Q: An arginine sits on a strand of the competence/damage-inducible protein CinA, its backbone paired with a nanobody loop in the model.

The CinA target is: MTHFCETLANAVLKVCRERNLLLTTVESCTGGLIAANLTSIAGSSDVFDCGFIVYSNESKTNLVGVSPELIKTYKSVSKEVAIAMAEGGLKYSRASISVAVTGIAGPGGAYLDQPVGLVHCATAYKKHATMHQEMRFGNSDRNVIRHMTVENALNLILKYFE

The starting nanobody is: QVQLQESGGGLVQPGGSLRLSCAASGDTFSRYNMGWYRQAPGHQRELVAVKILPSFSEYTESVKGRFTISRDNARKMVYLQMNSLKPEDTAVYYCNAGPKFVTRNIGETYEYWGQGTQVTVSS

The two are predicted to dock like this:
Amino acid sequence: MTHFCETLANAVLKVCRERNLLLTTVESCTGGLIAANLTSIAGSSDVFDCGFIVYSNESKTNLVGVSPELIKTYKSVSKEVAIAMAEGGLKYSRASISVAVTGIAGPGGAYLDQPVGLVHCATAYKKHATMHQEMRFGNSDRNVIRHMTVENALNLILKYFE
Amino acid sequence: QVQLQESGGGLVQPGGSLRLSCAASGDTFSRYNMGWYRQAPGHQRELVAVKILPSFSEYTESVKGRFTISRDNARKMVYLQMNSLKPEDTAVYYCNAGPKFVTRNIGETYEYWGQGTQVTVSS
Repeated sequence: MTHFCETLANAVLKVCRERNLLLTTVESCTGGLIAANLTSIAGSSDVFDCGFIVYSNESKTNLVGVSPELIKTYKSVSKEVAIAMAEGGLKYSRASISVAVTGIAGPGGAYLDQPVGLVHCATAYKKHATMHQEMRFGNSDRNVIRHMTVENALNLILKYFE
Repeated sequence: QVQLQESGGGLVQPGGSLRLSCAASGDTFSRYNMGWYRQAPGHQRELVAVKILPSFSEYTESVKGRFTISRDNARKMVYLQMNSLKPEDTAVYYCNAGPKFVTRNIGETYEYWGQGTQVTVSS
């Protein structure tokens, strides 16, 4: 399997540019890597609005409006929180489309039924249904989990344009 | 499980053309990014082309403008049109199905390969 992050990022920027869409990222476990892959491409400023790095539960609430009650009920690494992060990215930016990731890249951070490699990704697009993908990468290397999360996030955005 | 069968290779003169075909069977075709790779003797296997969206494909620099990848989802076929062939294009060409989403078990191989088809460009 070859590394496709640059190819996927080019595809995302192209489809967004063609449709005059702005894109925002809301990242936890990837630490800004989705935004970095998008912005590494010249001309990305036509499409990329901003990126939120929301590592703490408080920052998910304060920056992108995720309910503290939602985090208490479902925990930060959950479908529900990932969806709220993506929809909050739309609300608190100029973007028409957003992508959010929250997960456990390891080697630590596992808790009960939330193992290393559990990652939730969501993408929100104005006037479209929010989409979600769960990833269970297993006890893999931290950098591999983060990298695969970037690839899956970019592919999830592209799913709107298939 | 995805099974891939390439065809269309052969011997061609420099400047000539070939069209490679790849028939896919098994798992749901839409779950994969389809691509072509090649391997010349003594070299590592390299990406040639990958189809990401109907409107977007990526090519290695040395084949841009000469090769065109296309995909027919209804027939589960992938094609590589190779024009203006050069001796350095000589290689075994492999069809590849790489999953769009790797959601479990990163340590296991989830991509699939065909057996390859030989392309030889010589005077």

How should I read the comparisons?

A: Every structure and outcome is a computed view of the interface, and none is measured. Each variant is compared with the reference, the best design so far. Numbering is sequential along each chain, not by antibody convention.

Q: The first variant combines L53I, F56N, K100H and I106T. Binder L53 touches target L158, F161 and E162; F56 covers target N10, A11 and K14; K100 pairs with target E162; I106 meets target F137, V144 and M148. Stronger binder, weaker binder, or no change?

A: Far weaker in the prediction, with no reliable pose. Losing nonpolar surface and a salt bridge could explain it, but no swap is isolated.

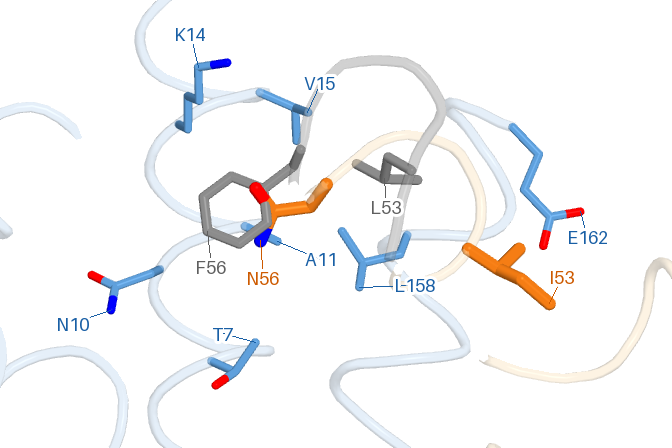
F56N and L53I laid onto the earlier pose near target A11, K14 and L158, with old side chains gray, new ones orange and target residues blue. Each close-up shows one of several predicted models, with close polar atoms joined by dashes; the description keeps to bonds found in a majority of the models.

Q: Next come I52L, S55Q, R104D and I106V. Binder I52 rests on target T7 and L8, S55 hydrogen-bonds to target K14, R104 lies near target R136, and I106 contacts target F137. Does this bind more or less avidly?

A: Far less avidly, by prediction. No dependable pose emerges, so contacts cannot explain why.

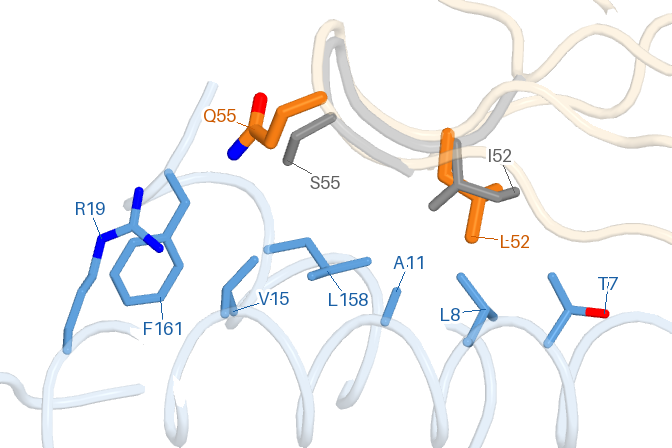
I52L and S55Q near target T7, L8 and V15.

Q: Binder F101, in CDR3, lies against target N152, N155 and L156. Does F101W improve the fit?

A: No, predicted binding worsens. The tryptophan hydrogen-bonds to target Q133 and touches N152 and K159, while binder T103 loses target M135. The larger ring may displace the loop.

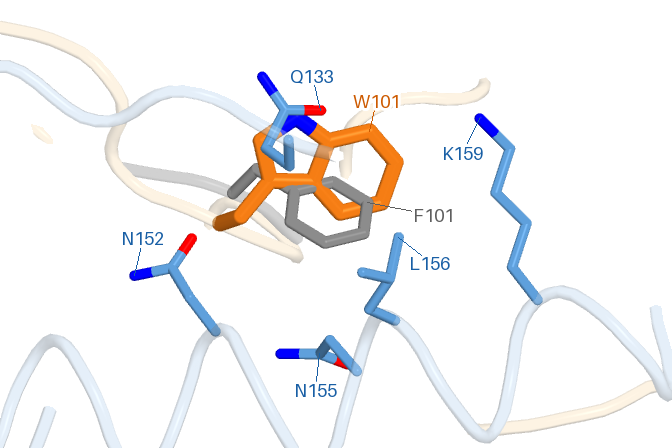
F101W among target Q133, N152 and K159.

Q: Binder V102 touches target M148, and T103 touches target Q133 and M135 while pairing backbones with R136. Where does V102T with T103I fall: stronger, weaker or unchanged?

A: Predicted to be far weaker, without a trustworthy pose. A hydroxyl beside methionine, or extra bulk against the strand, might be responsible.

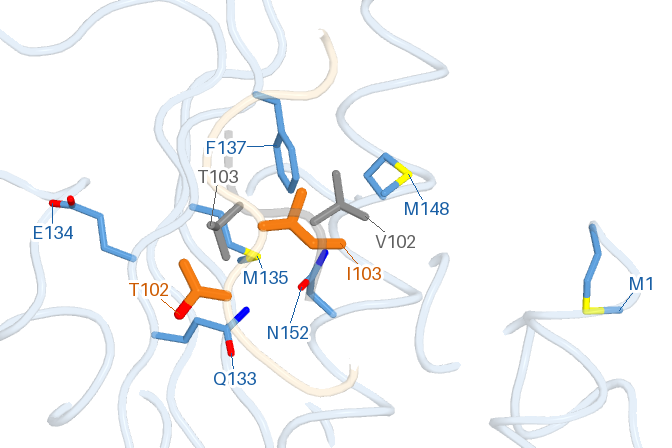
V102T and T103I near target Q133, M135 and M148.

Q: F101L and R104G replace the ring on target N152, N155 and L156 and the arginine beside target R136. Is binding more or less avid?

A: Far more avid in the model, and this becomes the reference. Binder L101 touches target Q133, N152 and L156, G104 only grazes the target, and binder N33 gains a hydrogen bond to target N155. Relief of charge repulsion and an easier fit for leucine are both plausible, but cannot be separated.

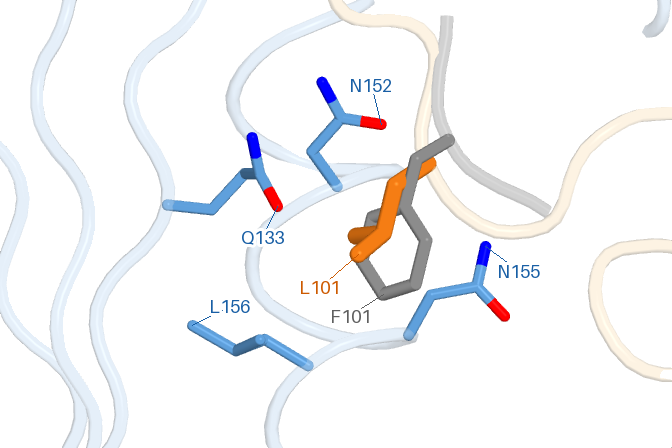
F101L among target Q133, N152 and L156.

Q: Binder E111 has no lasting target contact. Does E111D improve complementarity?

A: No, predicted binding is about the same, and the reference stays. Some contacts shift elsewhere, but aspartate keeps the charge and likewise finds no steady partner.

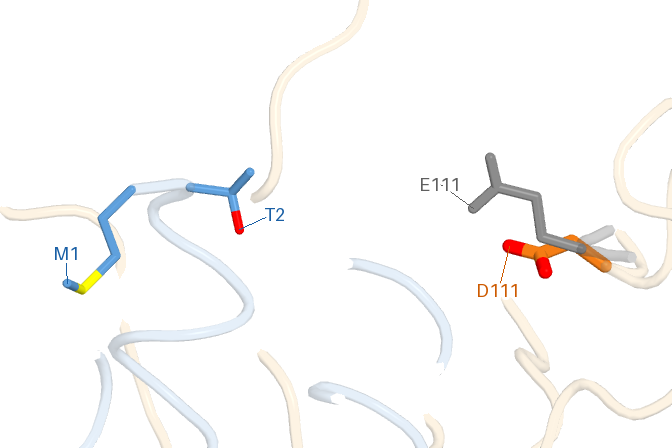
E111D with target M1 and T2.

Q: Binder T103 sits on target Q133, and Y110 on target M1. Is T103V with Y110T stronger, weaker or no different?

A: No real difference is predicted, so neither is kept. Valine preserves the Q133 contact and the backbone bond to target R136, while T110 loses its hold on M1. The hydroxyl at 103 seems dispensable.

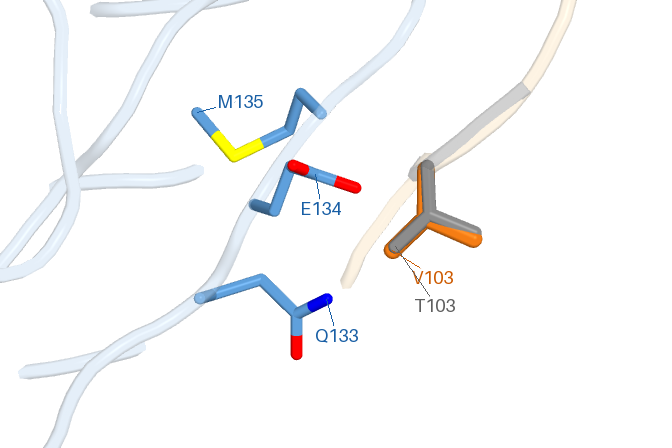
T103V beside target Q133, E134 and M135.

Q: Binder N33, in CDR1, hydrogen-bonds to target N155. Does N33H bind less or more avidly than the reference?

A: More avidly, the prediction says, making it the new reference. Histidine keeps that bond and also leans on target F4. Its ring probably suits a spot with both polar and aromatic neighbors.

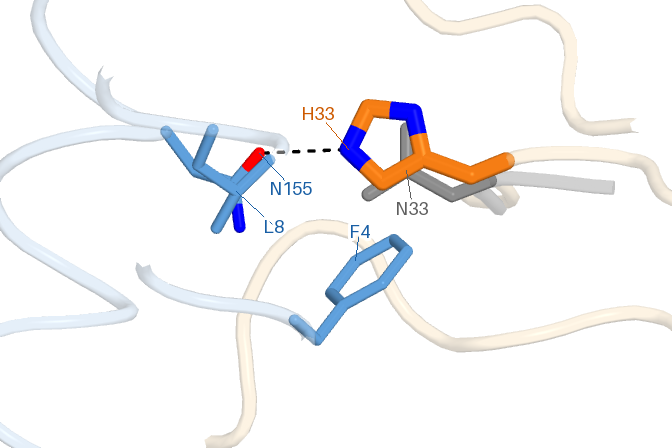
N33H near target F4, L8 and N155.

Q: Binder G98 makes no stable contact. Does G98R improve the interface?

A: No, computed binding is essentially unchanged, and the reference stands. Arginine reaches target F4 and forms a salt bridge with E151. The cost of ordering and desolvating a long side chain may cancel the gain.

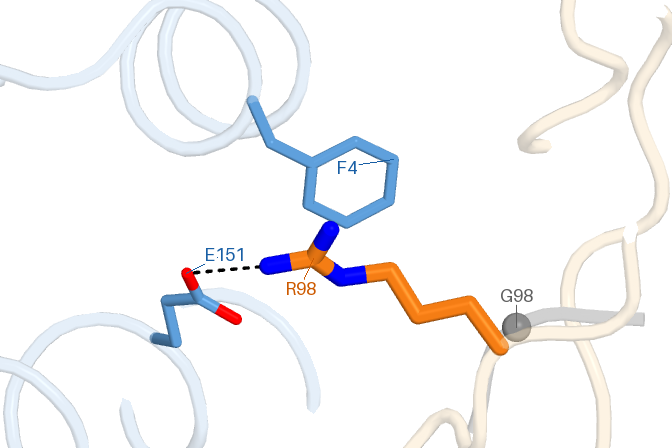
G98R beside target F4 and E151.

Q: Consider V50S, P54Y, T103L and G104D. Binder V50 brushes target F4 and T7, P54 touches target E162, T103 lies on target Q133, and G104 skims target R136 and F137. Stronger, weaker or unchanged?

A: Far weaker, as modelled. The binder has no convincing placement, leaving the responsible swap unknown.

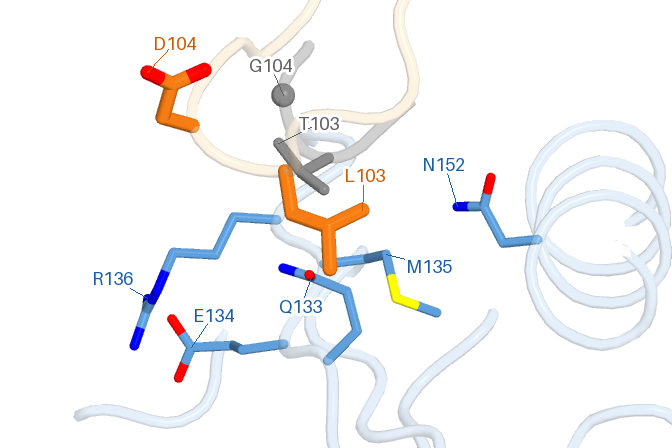
T103L and G104D laid onto the earlier pose near target Q133, M135 and R136.

Q: H33N, L101F and G104R restore starting residues, alongside I106L. Binder H33 meets target F4 and N155, L101 meets target Q133 and N152, and G104 skims target R136. Binder I106 pairs backbones with target F137 and also touches V144, I145 and M148. More avid or less?

A: Far less avid, by prediction. Binder R104 again faces the positive target R136, N33 lacks the bond to target N155, and L106 touches only target F137 and M148. Undoing the earlier gains probably matters, though the share due to I106L is unclear.

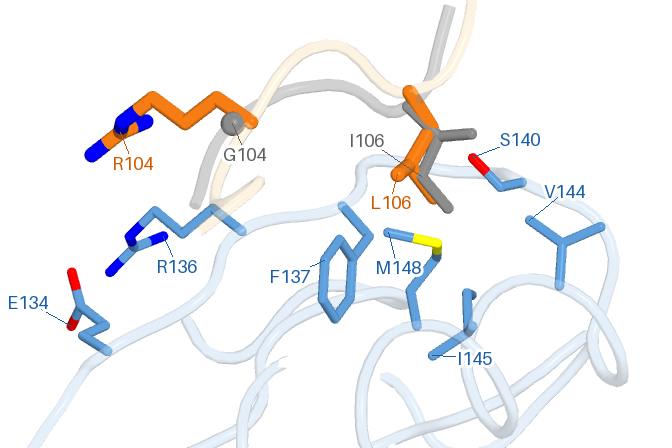
I106L and G104R near target R136, F137 and M148.

Q: Now take G98R, P99L, I106L and T109P. Binder G98 and T109 lack steady partners, P99 grazes target N155, and I106 covers the patch around target F137. Does complementarity improve?

A: Yes, predicted binding improves, and all these swaps enter the reference. Binder R98 engages target F4 and E151, L106 keeps target F137 and M148, and Y110 gains target M148. L99 and P109 make no steady contact but may reshape CDR3. Since G98R alone is neutral, the gain seems to need at least one of the others.

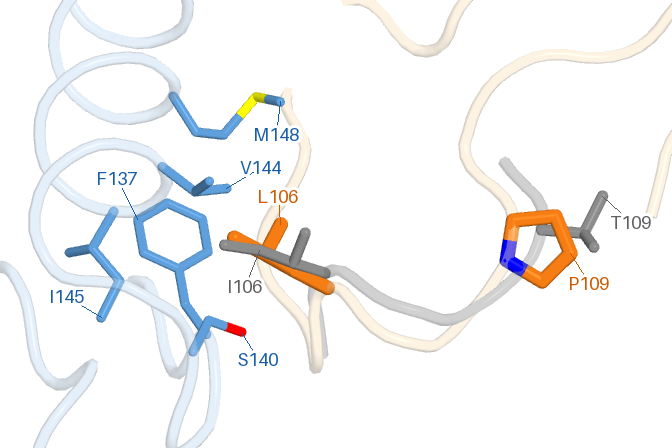
I106L and T109P with target F137, V144 and M148.

Q: Binder H33 contacts target F4 and N155, and L106 contacts target F137 and M148. Is H33R with L106T stronger, weaker or the same?

A: Weaker, in the prediction. Arginine keeps histidine's contacts and adds a salt bridge to target E162, but threonine touches only target G138. Leaving the hydrophobic patch and the F137 backbone bond may outweigh the new charge pair.

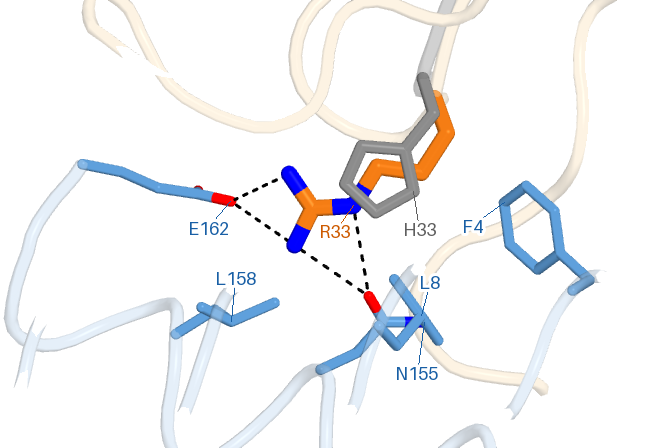
H33R near target F4, N155 and E162.

Q: V102T and T103I return on this reference, where binder V102 touches target M148 and T103 pairs with target R136. Less avid or more?

A: Less avid, as computed. T102 trades target M148 for F137, and binder positions 103, 105 and 106 lose their backbone bonds to target R136 and F137. The pair does poorly in both backgrounds, perhaps by pulling the loop off the strand.

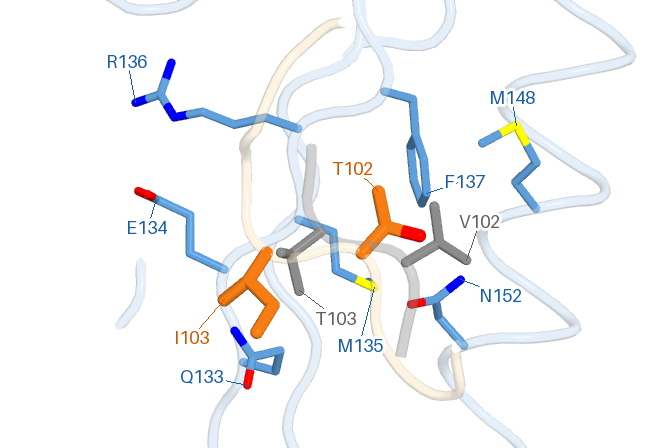
V102T and T103I near target R136, F137 and M148.

Q: Binder E58, in CDR2, rests on target T7. Does E58Q improve the fit?

A: No, expected binding stays about level, so it is not kept. Glutamine retains T7 and hydrogen-bonds to target N10, which may merely replace a bond to water.

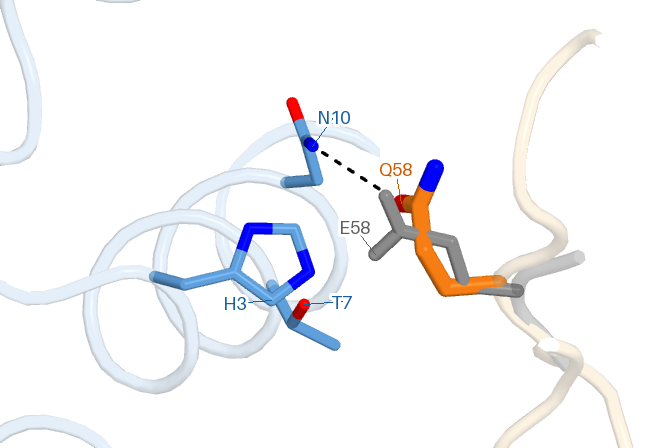
E58Q near target H3, T7 and N10.

Q: Which design is best overall?

A: The one carrying N33H, G98R, P99L, F101L, R104G, I106L and T109P. It is predicted to bind far better than the start, with a confidently modelled interface.

Its sequence is: QVQLQESGGGLVQPGGSLRLSCAASGDTFSRYHMGWYRQAPGHQRELVAVKILPSFSEYTESVKGRFTISRDNARKMVYLQMNSLKPEDTAVYYCNARLKLVTGNLGEPYEYWGQGTQVTVSS

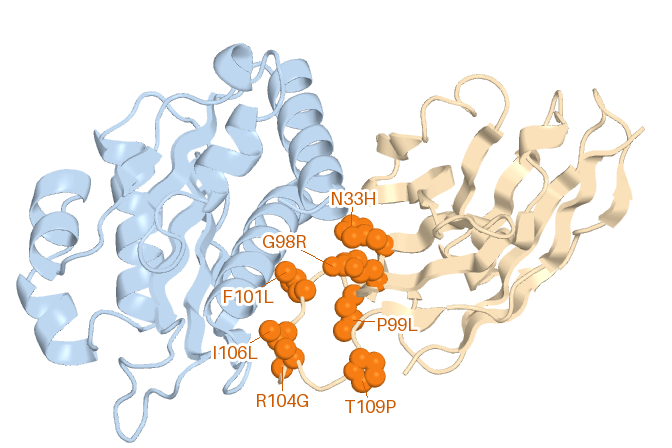
The final complex, with the target pale blue, the binder pale orange and side chains that differ from the start as orange spheres.

Q: What does this target want from a binder?

A: The predictions favor a CDR3 whose backbone, at positions 103, 105 and 106, pairs with target R136 and F137. Nonpolar V102 and leucine or isoleucine at 106 cover target M148, and threonine or valine fits at 103. Leucine at 101 together with glycine at 104 gives the largest predicted gain.

On the helices, they favor histidine at binder 33, linking target F4 and N155. Hydrophobic binder I52, L53 and F56 supply packing, and binder K100 pairs with target E162, though none is tested alone. Binder R98 pairs with target E151 but accompanies a gain only in combination.

They disfavor tryptophan at binder 101 and, judging from combined swaps, charge at 104, threonine at 106, and V102T with T103I. An added salt bridge or hydrogen bond does not by itself ensure better predicted binding.